The binder covers a stretch of short helix, loop and strand on an SRPBCC family protein from Gammaproteobacteria, a surface that mixes aromatic, aliphatic and charged side chains. It is a 126-residue nanobody (VHH), numbered sequentially like the target. All structures and binding effects here are computed by a model, and none is measured.

Target sequence: MPSKQPTTERSRRHFEREQRIRAAPAAVFPLLCPVREYDWIPEWECRLVYTKSGIAESGCIFQTDREADDGIDTWVISRHEPNRAIAFVRVNKLRVMLYEIELEPLGEDASRLTWRQTVTALDERGDRHVDALREEDFAQTVAKLEALLNDYLG

Starting nanobody: QVQLQESGGGLVQAGGSLRLSCAASERTDGVLYIGWFRQGPGKEREFAAAIRWKFGITYYADSVKGRFTISRDNDKNTVYLQMNSLKPDDTAVYYCAAQVRPTYSGYFGVDAFQYWGQGTQVTVSS

This is the structural model for those sequences.
Amino acid sequence: MPSKQPTTERSRRHFEREQRIRAAPAAVFPLLCPVREYDWIPEWECRLVYTKSGIAESGCIFQTDREADDGIDTWVISRHEPNRAIAFVRVNKLRVMLYEIELEPLGEDASRLTWRQTVTALDERGDRHVDALREEDFAQTVAKLEALLNDYLG
Amino acid sequence: QVQLQESGGGLVQAGGSLRLSCAASERTDGVLYIGWFRQGPGKEREFAAAIRWKFGITYYADSVKGRFTISRDNDKNTVYLQMNSLKPDDTAVYYCAAQVRPTYSGYFGVDAFQYWGQGTQVTVSS
Repeated sequence: MPSKQPTTERSRRHFEREQRIRAAPAAVFPLLCPVREYDWIPEWECRLVYTKSGIAESGCIFQTDREADDGIDTWVISRHEPNRAIAFVRVNKLRVMLYEIELEPLGEDASRLTWRQTVTALDERGDRHVDALREEDFAQTVAKLEALLNDYLG
Repeated sequence: QVQLQESGGGLVQAGGSLRLSCAASERTDGVLYIGWFRQGPGKEREFAAAIRWKFGITYYADSVKGRFTISRDNDKNTVYLQMNSLKPDDTAVYYCAAQVRPTYSGYFGVDAFQYWGQGTQVTVSS
């Protein structure tokens, strides 16, 4: 029997998009929260597993159950820098997603948000899932969230 | 802390209609859902209907679907339960409740709601 060669390569994709939001970072950042997203994302639902403050914070854990995700995703907030950045580790049995949002002021009353997503497969089935991800789908999602944020803030 | 006050209960004949009101305090920041529950004689408290506070998305128990309508007055912190085609089995104390902590879609157990009104009696005579 041939020996199994180890491989450290799994399918991996990186996506990045910018948004322009018509509010300063201090007004936008609190909305990037699993509890606050009930206010501006019409079909947002989650299960809040752990948070000391009751809202987004470093180490906050929540879960979502969406059809496209092939089961439950568990999210951990891995970076929480008020008005500047929030990042998530989002995991299911197929893949790990590193998801970052950075905020920059654009004058007094607007923000540039940069959404970054890096997705890495956990096994062979994950490879097929990650290989199927398209940049166009990510772009459409970010554009939809931009519209929803601006509608809520505006 | 949200405070809830039900009103509108009473005695009604089978086939009749009744509208319940739930007045929420002015501090509704953080409310995700307002729901109506009911507890019939000798029964456990059960879900009847819920409304998503911000977007008005509604959910109904199978036993009331098509007969009850939950709604919100956009200008007031008030939720209504319009009950039509009432049956004797609808006799219960009706409670208004608020959910302020996220849970899974479609789960409206009693334990998913953190704040409760005192209840209002609805009695449907045959």

Each mutant is built on the parent, the best design so far, and compared with it.

L32I alters a CDR1 leucine that rests against target Tyr38. The predicted verdict is a loss. The model cannot place the mutant with confidence; branching nearer the backbone may spoil the fit to the ring.

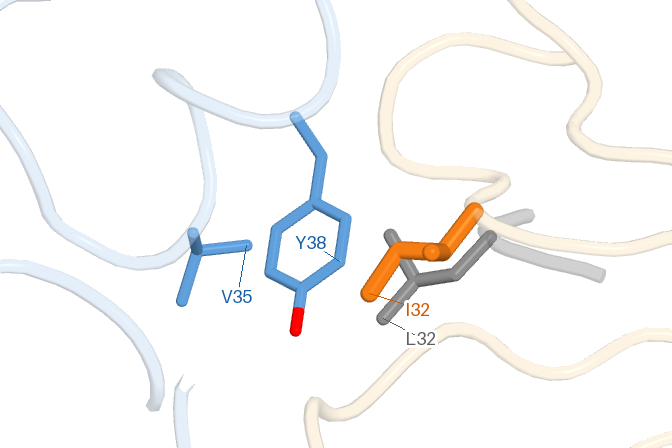
L32I beside target Val35 and Tyr38, with the old side chain gray, the new one orange and target residues blue. Throughout, dashed lines are the polar contacts of just the one model drawn; the text counts only contacts that most of the models share.

F55I replaces a CDR2 ring lying across target Asp39, Trp40, Ile41 and Pro42. The mutant is predicted to perform worse than the parent. Its pose is uncertain, but isoleucine probably covers this patch less well than a flat ring.

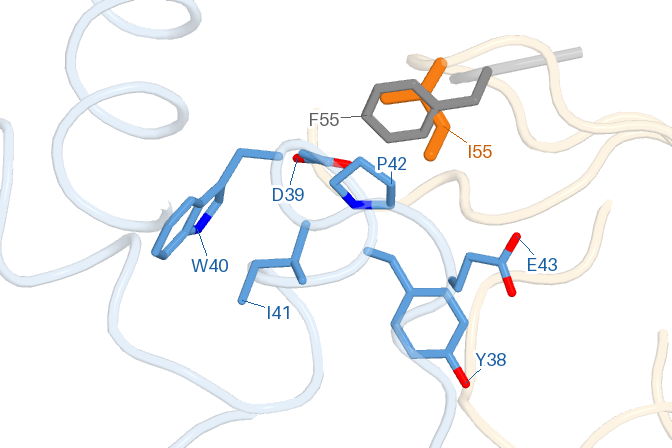
F55I with target residues Tyr38 through Glu43.

Y33I removes a CDR1 tyrosine that hydrogen-bonds to target Glu45. With this swap, modelled affinity falls. No reliable pose emerges, and isoleucine has no hydroxyl to offer the carboxylate, a plausible cause.

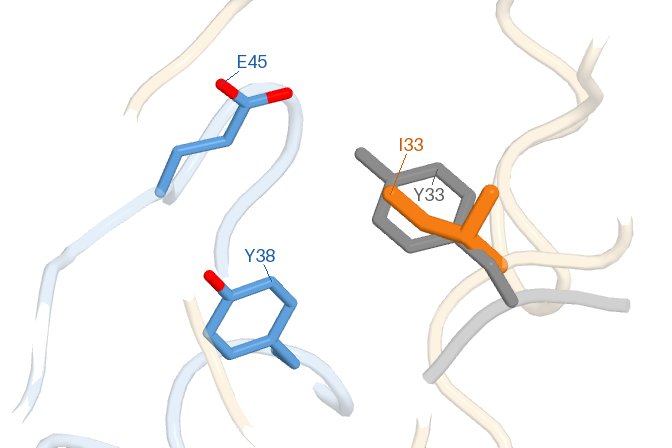
Y33I with target Tyr38 and Glu45.

Y59P+P102R changes a CDR2 tyrosine hydrogen-bonded to target Glu45 and a CDR3 proline nestled among target Val35, Tyr38, Cys46 and Leu48. The computed verdict is a large loss. The binder's placement becomes doubtful. Proline could distort CDR2, or arginine could crowd a largely nonpolar site; the effects cannot be separated.

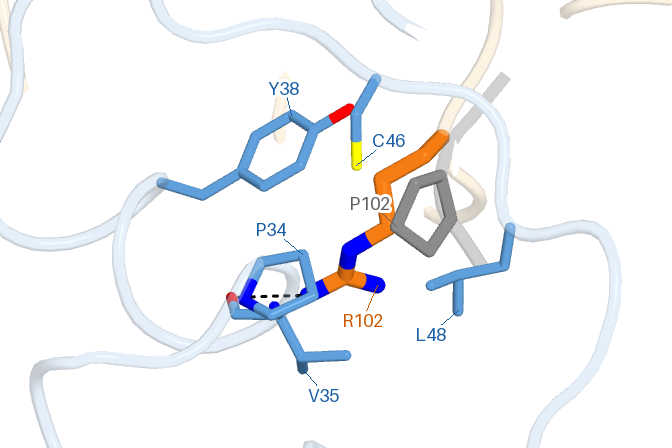
P102R amid target Pro34, Val35, Tyr38, Cys46 and Leu48.

R52L removes a CDR2 arginine that leans on target Tyr38 and hydrogen-bonds to the backbone of Tyr38, Ile41, Pro42 and Trp44. The mutant is expected to perform far worse than the parent. It has no dependable pose, presumably because leucine cannot donate hydrogen bonds to those carbonyls.

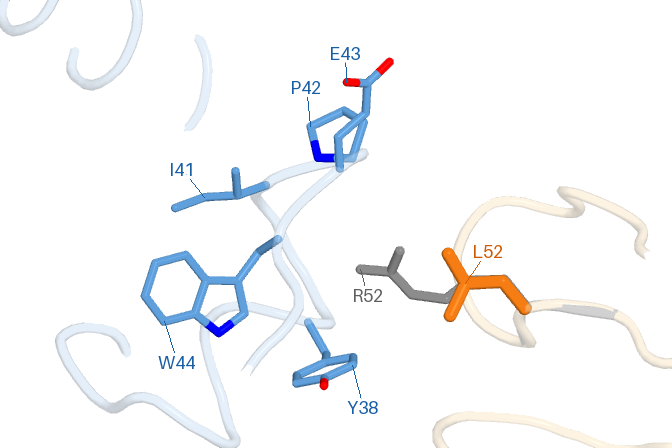
R52L, laid onto the parent's pose, with target Tyr38 and Ile41 through Trp44.

F55Q again replaces the ring spanning target Asp39 through Pro42. Predicted affinity falls sharply. The model finds no convincing arrangement. A flexible, polar side chain seems to suit this patch even less than isoleucine does.

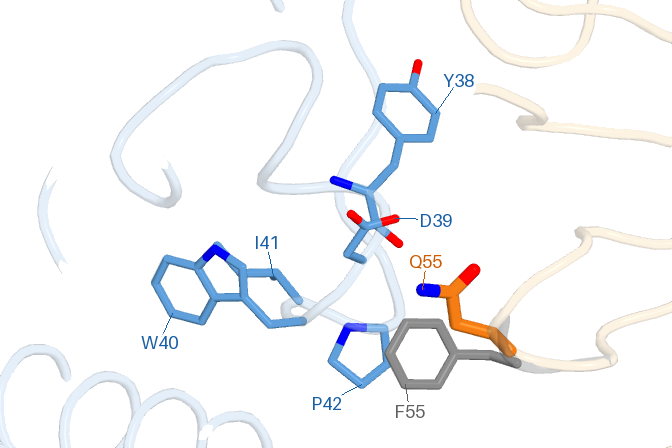
F55Q, laid onto the parent's pose, with target Tyr38 through Pro42.

G106Y enlarges a CDR3 glycine that only grazes target Glu45. The predicted verdict is a gain, and this mutant becomes the parent. Tyr106 makes no lasting contact with the target, but the pose shifts. Binder Lys54 now hydrogen-bonds to the backbone of target Asp39, binder Ile57 meets target Pro42, and binder Thr103 pairs backbone to backbone with target Leu48. Binder Arg52 loses its bonds to target Ile41, Pro42 and Trp44. The benefit is probably indirect, perhaps from restricting the shape of CDR3.

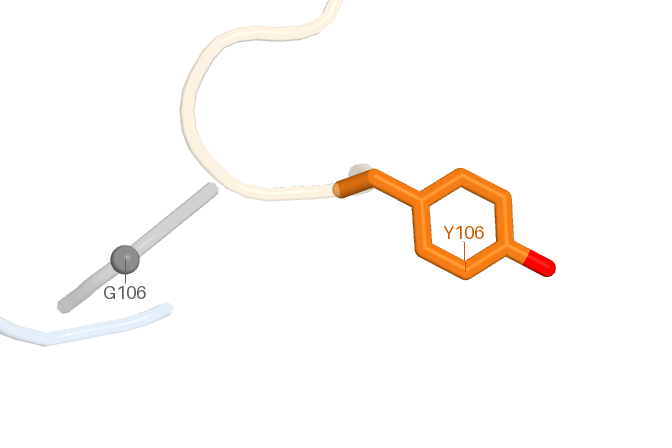
G106Y, with the old binder laid onto the new pose and no target residue near enough to draw.

L32I is tried on this new parent, where the leucine still touches target Tyr38. The mutant is predicted to perform far worse than the parent. Again its pose is unresolved, suggesting that side-chain shape matters here in both backgrounds.

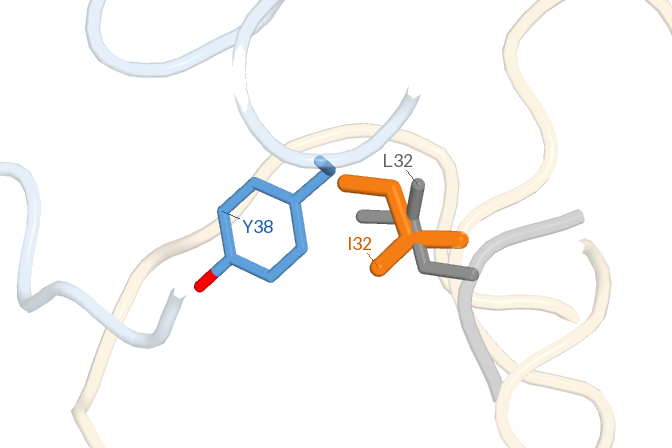
L32I next to target Tyr38.

S105G+Y107P alters a CDR3 serine that brushes target Arg47 and a tyrosine lying along target Glu45, Cys46 and Arg47. Modelled affinity falls. Gly105 still brushes Arg47, Pro107 only skims Glu45 and Arg47, and binder Arg52 regains its bond to the backbone of target Pro42. Weaker packing or altered loop geometry could be responsible, and neither swap is isolated.

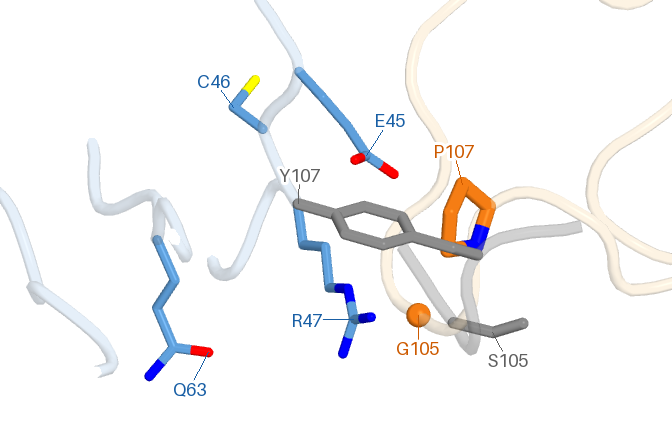
S105G+Y107P with target Glu45, Cys46, Arg47 and Gln63.

Y104S+S105K replaces a CDR3 tyrosine seated on target Leu48 and Val49, along with the serine near target Arg47. The computed verdict is a loss. Ser104 hardly reaches the strand, and Lys105 merely grazes Arg47. Lost nonpolar packing or neighbouring positive charges may outweigh the contacts gained elsewhere, from binder Arg52, Lys54 and Tyr59 to target Trp44, Asp39 and Glu45, respectively.

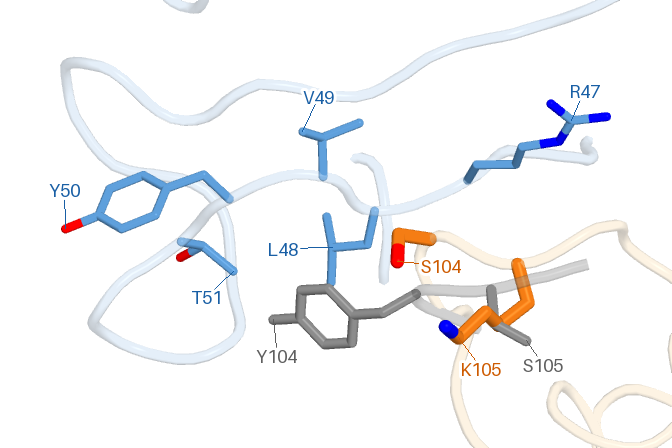
Y104S+S105K along target residues Arg47 through Thr51.

R52W replaces the arginine that, in this parent, rests on target Tyr38 and bonds to its backbone. The mutant is expected to perform far worse than the parent. No trustworthy pose results; a rigid indole likely cannot reproduce arginine's reach and bonding geometry.

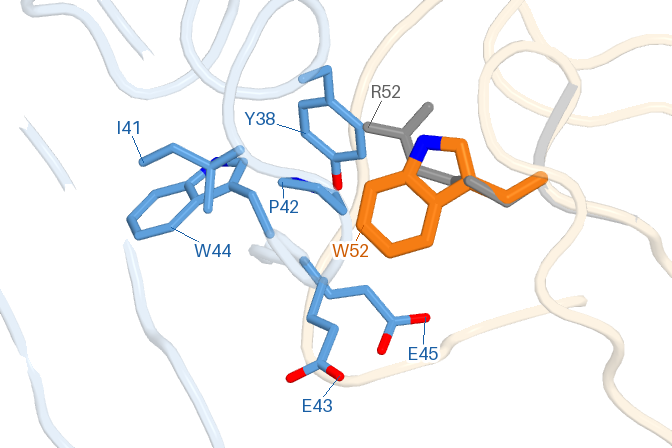
R52W, laid onto the parent's pose, with target Tyr38 and Ile41 through Glu45.

R52D puts an acid in place of the same arginine at target Tyr38. Predicted affinity falls steeply. The docking is again uncertain. A short, negative side chain seems ill matched to backbone carbonyls on an acidic surface.

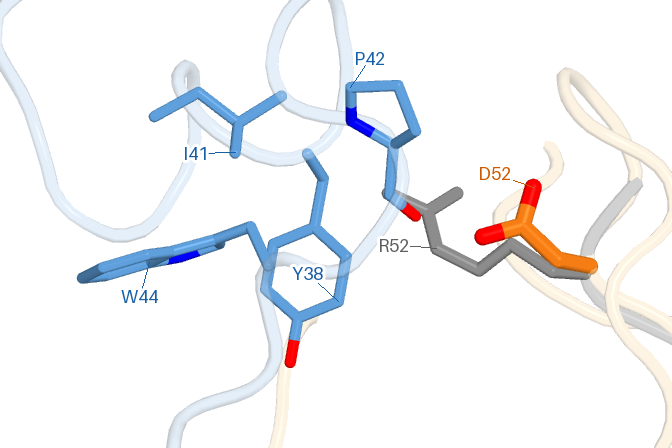
R52D, laid onto the parent's pose, with target Tyr38, Ile41, Pro42 and Trp44.

Q99R changes a CDR3 glutamine that has no stable contact with the target. The modelled verdict is a gain, and the swap is carried forward with G106Y. Arg99 hydrogen-bonds to target Tyr38 and forms a salt bridge with target Glu45. Its length and positive charge probably let it engage groups that glutamine could not.

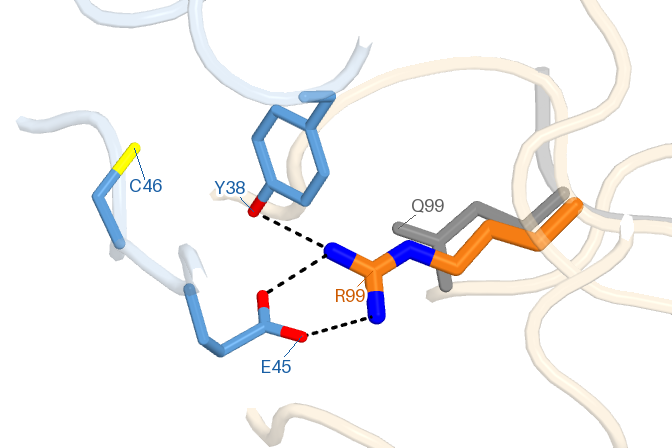
Q99R with target Tyr38, Glu45 and Cys46.

Y107Q+G109A alters the tyrosine along target Glu45, Cys46 and Arg47, and a CDR3 glycine with no consistent target contact. The mutant is predicted to perform better than the parent and takes its place. Gln107 packs only against Glu45, and Ala109 remains off the target. The contacts do not explain the gain, and neither swap can be credited alone.

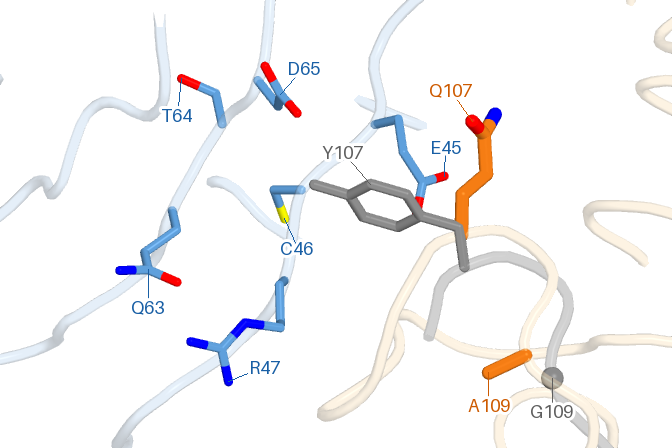
Y107Q+G109A with target Glu45 through Arg47 and Gln63 through Asp65.

T103N replaces the CDR3 threonine whose backbone pairs with that of target Leu48. Computed affinity falls. Asn103 keeps the same hydrogen bond, so the contacts offer no explanation; threonine's preference for an extended backbone may contribute.

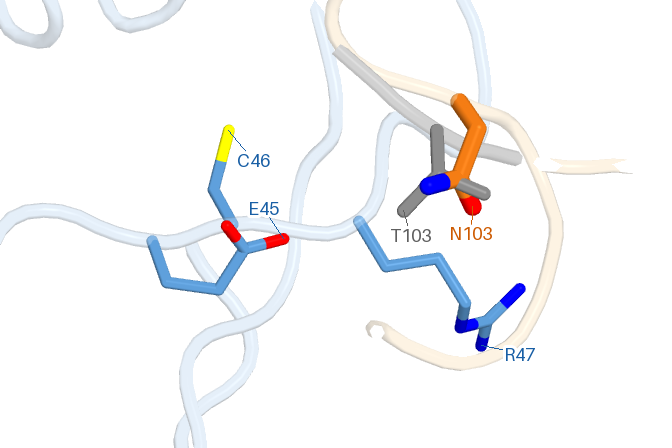
T103N with target Glu45, Cys46 and Arg47.

The best design overall is Q99R+G106Y+Y107Q+G109A. It is predicted to bind far better than the starting nanobody, and its interface is modelled with confidence.

Final nanobody: QVQLQESGGGLVQAGGSLRLSCAASERTDGVLYIGWFRQGPGKEREFAAAIRWKFGITYYADSVKGRFTISRDNDKNTVYLQMNSLKPDDTAVYYCAARVRPTYSYQFAVDAFQYWGQGTQVTVSS

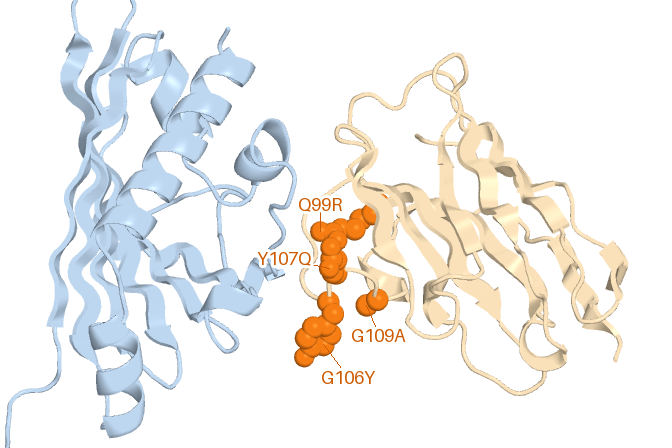
The whole final complex, with the target pale blue, the binder pale orange and side chains that differ from the start as orange spheres.

The predictions favor a binder organized around target Tyr38 and Glu45. Binder Arg99 links the two, Leu32 packs against Tyr38, and Tyr33 donates a hydrogen bond to Glu45. Binder position 52 favors arginine, which reaches the target backbone where nonpolar, aromatic and acidic replacements all fare badly. Position 55 favors a broad ring over target Asp39 through Pro42, flanked by binder Lys54 and Ile57.

In CDR3, the favored design sets Pro102 against target Val35, Tyr38 and Leu48, and Tyr104 against target Leu48 and Val49, though both were changed only in double mutants. Threonine is preferred to asparagine at 103. Tyrosine at 106 appears to help without steadily touching the target, and Gln107 with Ala109 is favored as a pair. The predictions advise against isoleucine at 32, 33 or 55, glutamine at 55, giving up Arg52, and the combinations Y59P+P102R, S105G+Y107P and Y104S+S105K.